The target is a glycan binding protein Y3-like domain-containing protein from Sordariomycetes: MRSFACLLAGLTLVLGKCHTSGAEWATQRTFALTKAREVCELKFSINRWSAGEALGACYNLDSTKKVDLVLERISTGDDEREISVDECFDGFQKEINGCDQGGVSSYTNWKYSGDANAGQCNADN

The starting binder is a nanobody (VHH) of 125 residues: QVQLVESGGGSVQAGGSLRLSCVASGDISSINAFGWFRQAPGKEREGVAALLTDNGLTYYADSVKGRFTVSLDNAKNTVYLQMNSLKPEDTALYYCAAGLNPLWSQRRPSYYDYWGQGTQVTVSA

Computed backbone of the complex, before any changes:
């Protein structure tokens, strides 16, 4: 018997683009992936998303680089939506793994931005 | 400490325009995001727009996209909300907010540490 347990979710790409300027992940790609999963687990997946709502996070990657992660619900409607950790992370990992300087891609319901930038996140005093 | 002072509210007929200003003072170099929020009587405070200070990117509630524009004049430390094509449902007390947290939200007030006093906008039919 052959069972296929792999499920596909949120998968229709509408528009995607790699950044062509800015910092590169270089040796910090894995750390950026770790932060993407972390923000998905702790913030994005527990949120109930209204149409047009955007949340983001900045994480320092090393002394010269940071990552900016933004998730936006782009589908319309009066409903609220949730996103699973797996779907959230999959969207960001495509930008981080598929684009050396990060990228932005839109799908049916969600727009993901994973962007490598020079400098440091602003500090809380 | 950050201080925020809004101005520019008033009454206007539907279809009209207003520009709100928010002057920021104090330790403004620590600000990660500016937000504009509004609250109508008996309703929860809702996010209207956000502007990120490190890259200038802007995000809007679905209900105001294409009509409202947030901008920052760094020389004057002033955040603007240009409101065009105003509708009676835009009637509210409008607040400027500033957040220091590397996590930010276009929609949610809990991400913002400092708030202005609010300025009333009234749109008549």

The site centres on a target strand running from G52 to Y59, with nearby strand residues K66, D68, V70, E72 and D115, helix residues V39 and K43, and loops carrying N47 and N122. The nanobody's third binding loop, CDR3, lies along that central strand, where binder P102, W104 and Q106 make backbone hydrogen bonds with target C58, G56 and A54. CDR1 reaches target N122, and CDR2 meets target K66 and V70.

Residues are numbered sequentially along each chain and belong to the binder unless marked as the target's. All structures and binding changes here are computed predictions, not measurements. Each candidate adds substitutions to the template, the best design so far.

## Candidate 1

Does D27E/S29R/Y59F compromise recognition of the target? Yes, predicted recognition is poorer. In CDR1, position 27 stays clear of the target and position 29 only grazes target N122. In CDR2, F59 rests against target A54 and V70 as the tyrosine does, but lacks its hydroxyl. Elsewhere R107 loses its salt bridge with target E53, which may contribute, though the substituted residues' own contacts do not explain the decline.

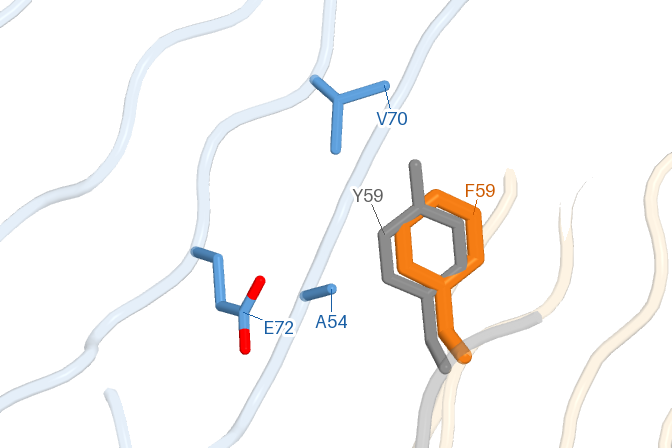
Y59F is shown near target A54, V70 and E72, with the old side chain gray, the new one orange and target residues blue. Dashes in these pictures mark polar contacts in a single prediction; the description keeps to bonds found in a majority of the models.

## Candidate 2

What is the expected effect of D27T/L100V/S105F on binding? It is expected to diminish binding greatly, and no reliable complex emerges. In the template, D27 is uninvolved, L100 in CDR3 brushes the target's C-terminal tail, and S105 lies against target L55. A phenyl ring may be too bulky in the middle of the strand-pairing segment, but its effect is not isolated.

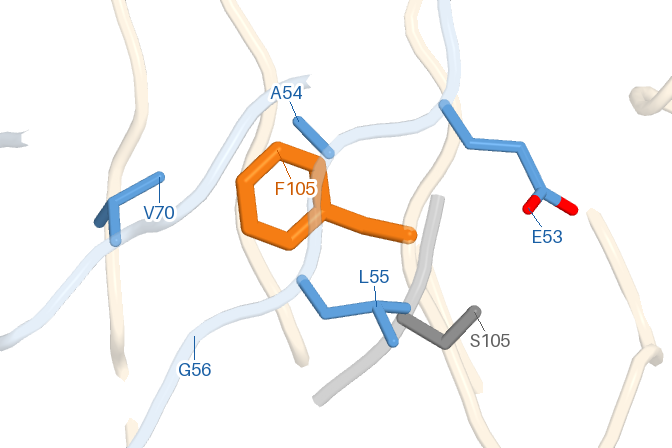
S105F is shown beside target E53 to G56 and V70.

## Candidate 3

Does the L57R/L100T/L103F variant bind more tightly than the template? Yes, it is predicted to bind more tightly, and it becomes the template. In CDR3, L103 contacts target K43 and A57, whereas F103 also reaches target V39 and Y59. The larger ring plausibly fills the space between helix and strand better.

The credit may be shared, since R57 in CDR2 now approaches target S113 and D115, while T100 keeps a faint contact with target A123. The gain comes despite a lost salt bridge between framework K65 and target E72.

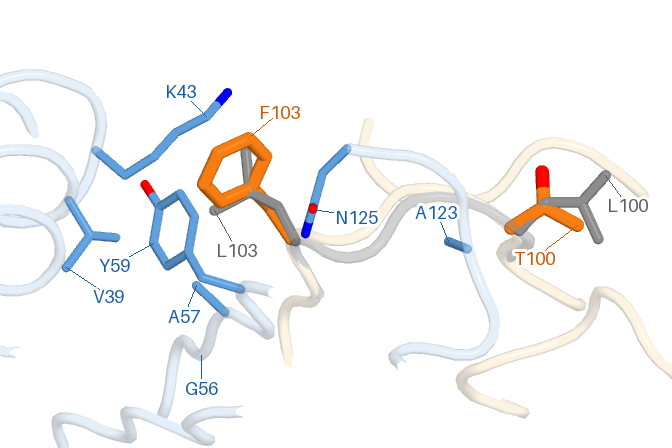
L103F and L100T are shown among target V39, K43, A57, Y59 and A123.

## Candidate 4

Would the D54G/Q106P variant bind better or worse than the template? Far worse, by prediction, with no dependable placement on the target. Glycine removes the CDR2 side chain that pairs with target K66 and sits near target D68. Proline lacks a backbone amide hydrogen, so it probably disrupts the hydrogen bonding between position 106 and target A54. This candidate alone cannot separate the two effects.

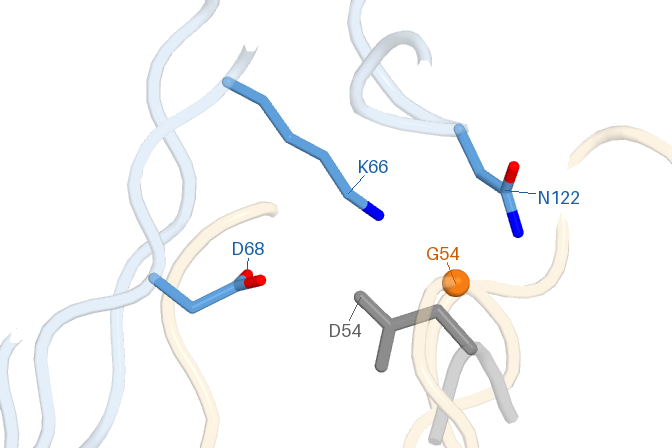
D54G is shown near target K66, D68 and N122.

## Candidate 5

Following I31L/Y111P, how does the binder compare with the template? Its modelled binding is much worse, and it shifts on the target. L31 in CDR1 gains a backbone hydrogen bond to target N122, but P111 gives up the tyrosine's contact with target L55. P102 switches its backbone partner from target C58 to target G56, and F103 leaves target V39. Y111 may therefore help hold CDR3 in register.

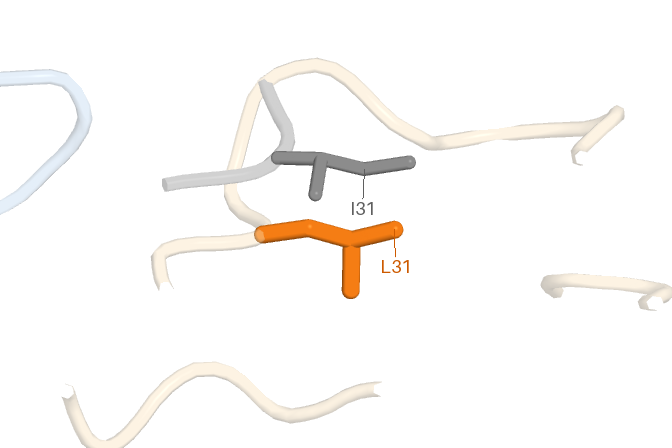
I31L is shown with no target residue close enough to draw.

## Candidate 6

Does P102V/R107Y compromise recognition of the target? Yes, severely in the prediction, which leaves the binding geometry uncertain. In the template, P102 bonds to the backbone of target C58 and nestles against the target's tail. R107 lies on target E53 and hydrogen bonds to the backbone of target A51. Valine may loosen a turn that proline holds, and tyrosine removes a positive charge beside an acidic residue; either could matter.

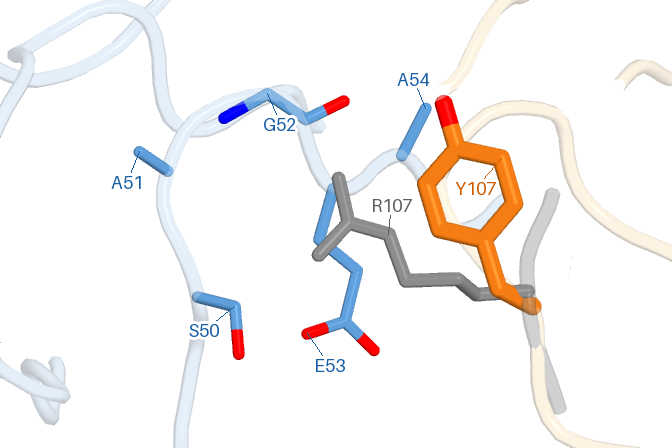
R107Y, laid onto the template's pose, is shown beside target S50 to A54.

## Candidate 7

What effect should Q106L/R108Y have on binding? It is expected to diminish binding. L106 preserves the glutamine's backbone bond and packing with target A54. Y108 still hydrogen bonds to target N47, but loses the arginine's salt bridge with target E53 and its bond to the backbone of target R48. Those losses are the likelier cause, and new salt bridges from R57 to target D115 and K65 to target E72 do not compensate.

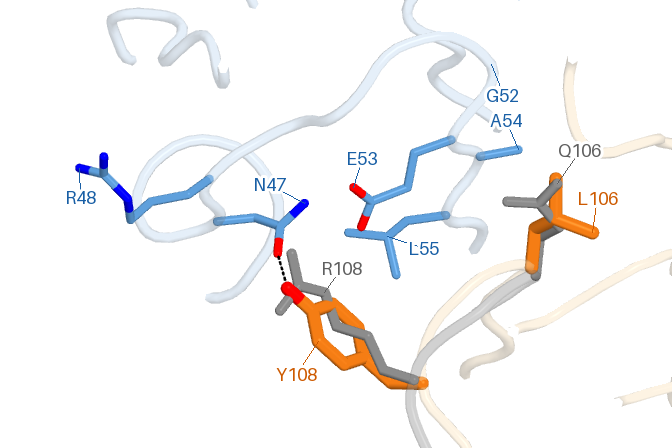
R108Y and Q106L are shown with target N47, R48, E53 and A54.

## Candidate 8

Does the S30T/S105L/R107H variant bind more tightly than the template? No, it is predicted to bind far less tightly, without a credible bound arrangement. In the template, S30 skims target N122 and S105 skims target A54 and L55. Leucine may crowd the strand pairing, while histidine, shorter than arginine and mostly neutral, may suit target E53 less well.

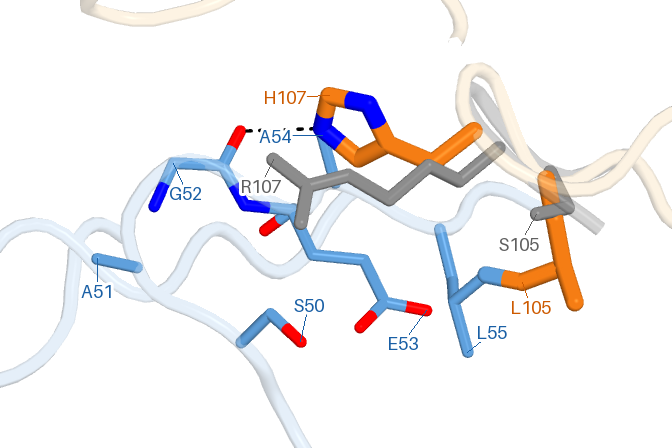
R107H and S105L are shown along target S50 to L55.

## Candidate 9

Would the F103H/S105L variant bind better or worse than the template? It is predicted to bind much worse, and cannot be placed with confidence. Histidine puts a polar ring where phenylalanine meets target V39, K43, A57 and Y59, a largely nonpolar surface. A bigger residue at 105 again accompanies a large setback, which suggests limited room there without proving it.

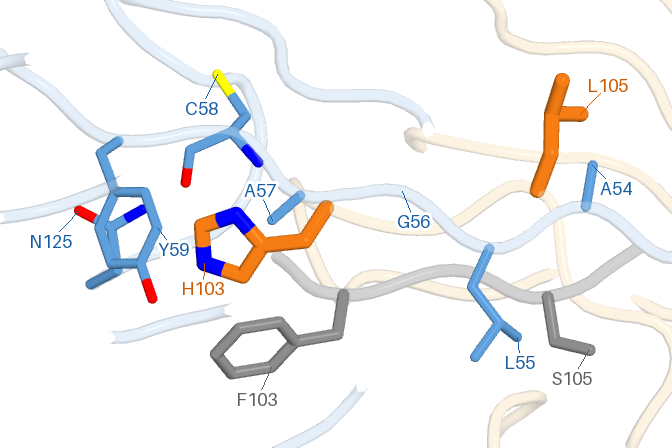
F103H and S105L, laid onto the template's pose, are shown with target A54 to Y59 and N125.

## Candidate 10

Following R107S/Y111W, how does binding compare with the template's? Computed binding is worse. S107 stays against target E53 and hydrogen bonds to it, and W111 reaches target K43 as well as L55. However, the arginine's charge and its bond to target A51 disappear, and Q106 no longer packs against target A54. These losses may outweigh the added contacts.

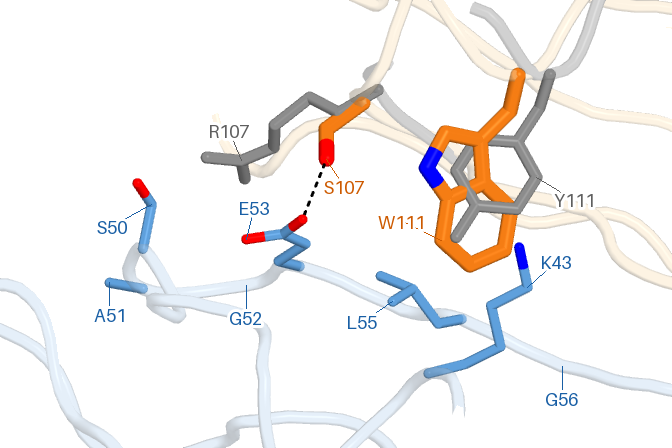
R107S and Y111W are shown with target K43, A51, E53 and L55.

## Candidate 11

Does R57H/N101F compromise recognition of the target? No, predicted recognition is about the same, and the template is kept. H57 gives up only glancing contacts with target S113 and D115, while F101 in CDR3 grazes target A123 just as the asparagine does. Neither position seems to contribute much in this template.

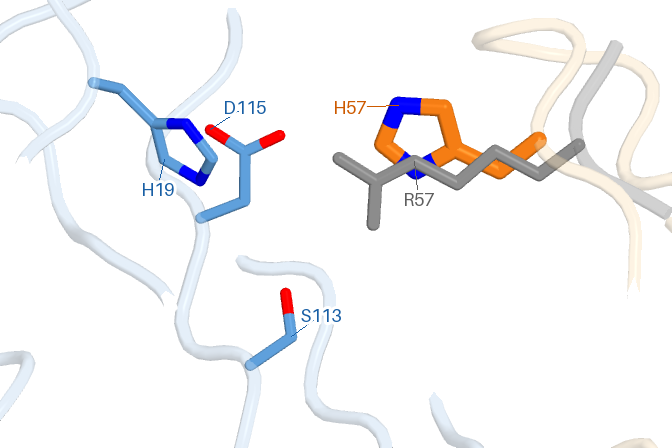
R57H is shown near target H19, S113 and D115.

## Candidate 12

What is the expected effect of T53P/Q106L on binding? It is expected to enhance binding, and both substitutions enter the template. P53 in CDR2 loses the threonine's hydrogen bond to target N122, and L106 keeps the backbone bond and packing with target A54.

The gains appear elsewhere: R57 forms a salt bridge with target D115, binder Y59 trades target A54 for target E72, and S105 settles against target L55. Meanwhile F103 loses target Y59, and R107 its bond to target A51. Proline may favorably shape CDR2, though neither substitution is tested alone.

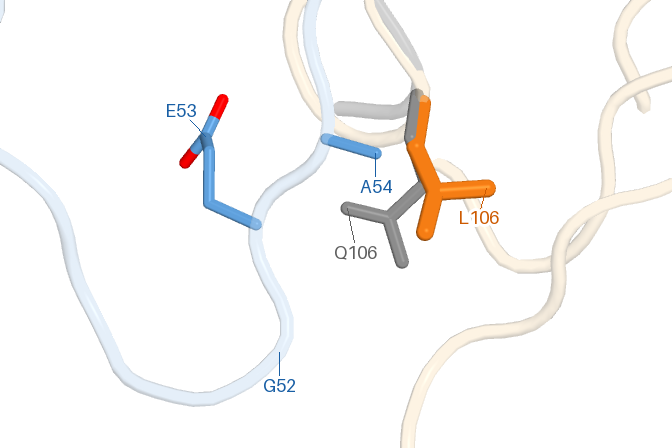
Q106L is shown beside target G52, E53 and A54.

## Candidate 13

Does the R57L/F103L/L106P variant hold the target more tightly than the template does? No, its predicted hold is far weaker. L57 cannot form the salt bridge with target D115, L103 falls short of target V39, and P106 touches target A54 without the backbone bond. W104 and S105 also lose packing along the strand. Each substitution removes an interaction, so all may contribute.

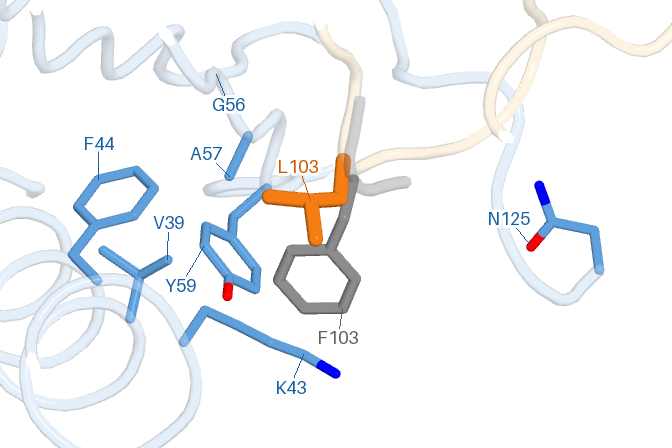
F103L is shown among target V39, K43, F44, A57 and Y59.

## Candidate 14

Would the F34M/D54G variant bind better or worse than the template? Better, according to the prediction, and it becomes the template. Position 34 in CDR1 makes no lasting target contact with either residue. G54 gives up the salt bridge with target K66, but also removes a negative charge close to target D68.

Relief of that repulsion, or extra flexibility, may let the loops settle: N32 gains a hydrogen bond to the backbone of target N122, and N55 gains one to target D115, although I31 and W104 lose some contacts. M34 could also act indirectly. The result points to Q106P as the likelier problem in candidate 4.

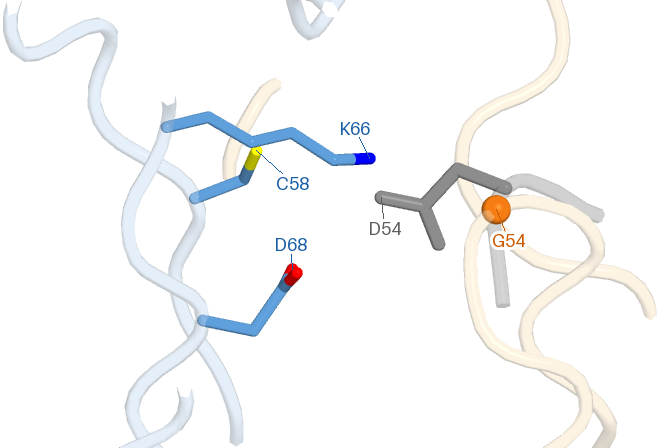
D54G is shown with target C58, K66 and D68.

## Candidate 15

Following Y59K/L106R, how does the binder compare with the template? It is modelled to bind far worse, with no trustworthy pose. Lysine removes the ring that covers target V70 and E72, and arginine places a long, charged side chain by target A54. Losing nonpolar packing at either place is a plausible cause.

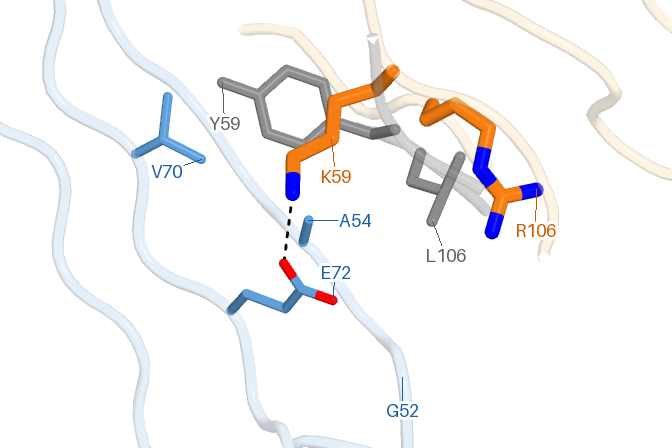
Y59K and L106R are shown with target G52, A54, V70 and E72.

## Candidate 16

Does R57I/L106P compromise recognition of the target? Yes, predicted recognition falls sharply. I57 loses the arginine's hydrogen bond to target H19 and salt bridge with target D115. P106 again contacts target A54 without the backbone bond. New hydrogen bonds from R107 to target S50 and A51 apparently cannot replace these interactions.

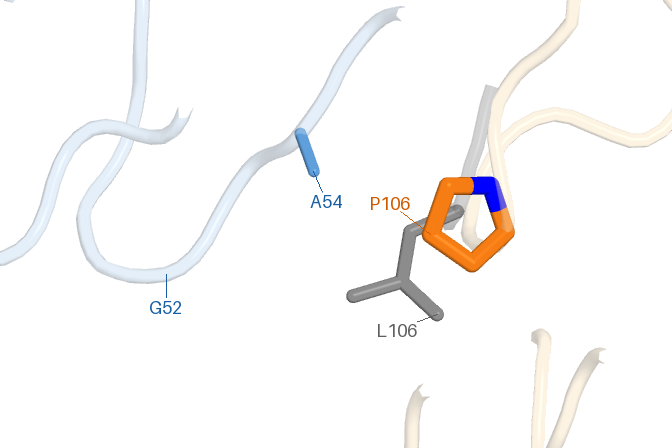
L106P is shown beside target G52 and A54.

## Candidate 17

What effect should N55D/L106F have on binding? It is expected to diminish binding greatly, and the binder shifts. D55 loses the asparagine's hydrogen bond to target D115, perhaps because the two acids repel. F106 only brushes target G52 and A54 and loses the backbone bond, suggesting that its ring fits poorly. Binder Y59 also comes away from target V70 and E72.

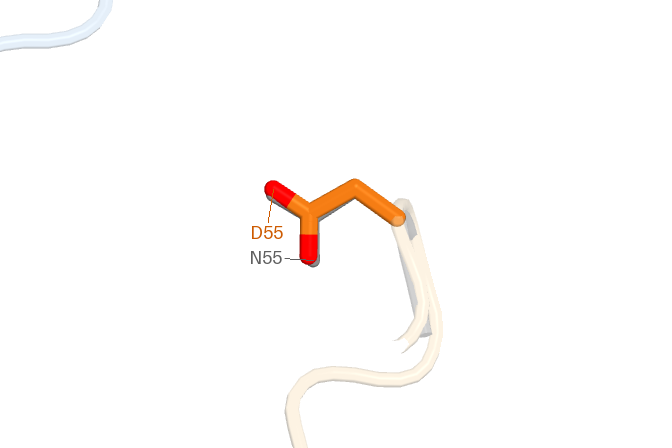
N55D is shown with the template laid onto the new pose and no target residue close enough to draw.

## What the target wants

The best design is candidate 14, which carries F34M/T53P/D54G/L57R/L100T/L103F/Q106L. It is predicted to bind far better than the starting nanobody, with a confidently modelled interface.

Its sequence is: QVQLVESGGGSVQAGGSLRLSCVASGDISSINAMGWFRQAPGKEREGVAALLPGNGRTYYADSVKGRFTVSLDNAKNTVYLQMNSLKPEDTALYYCAAGTNPFWSLRRPSYYDYWGQGTQVTVSA

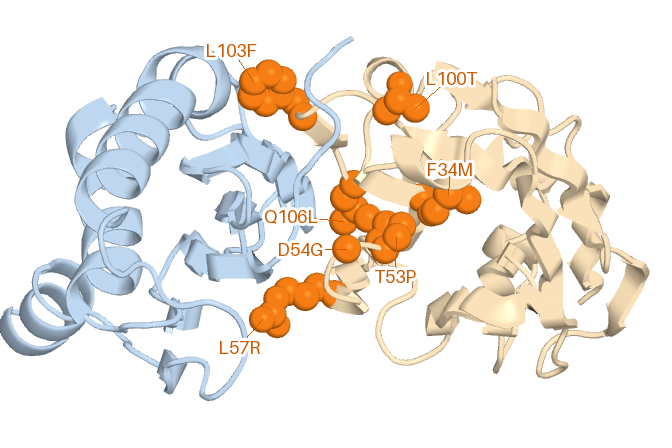
The final complex is shown with the target pale blue, the binder pale orange and side chains that differ from the start as orange spheres.

Because substitutions always come in groups, preferences at single positions are inferences. The predictions favor a CDR3 whose backbone pairs with target C58, G56 and A54 through P102, W104 and L106. Around that pairing, they favor phenylalanine at 103 reaching target V39, a small serine at 105, arginines at 107 and 108 near target E53, and tyrosine at 111 against target L55.

In CDR2, they favor a neutral hydrogen-bonding residue at 55 and arginine at 57 facing target D115, with tyrosine at 59 over target V70 and E72. P53 and G54 suit this arrangement, while CDR1 holds target N122 through S30 and N32.

The predictions argue against proline at 106 most consistently, followed by bulky residues at 105. They also disfavor designs with arginine or phenylalanine at 106, histidine at 103, proline at 111, lysine at 59, or an acid at 55 facing target D115.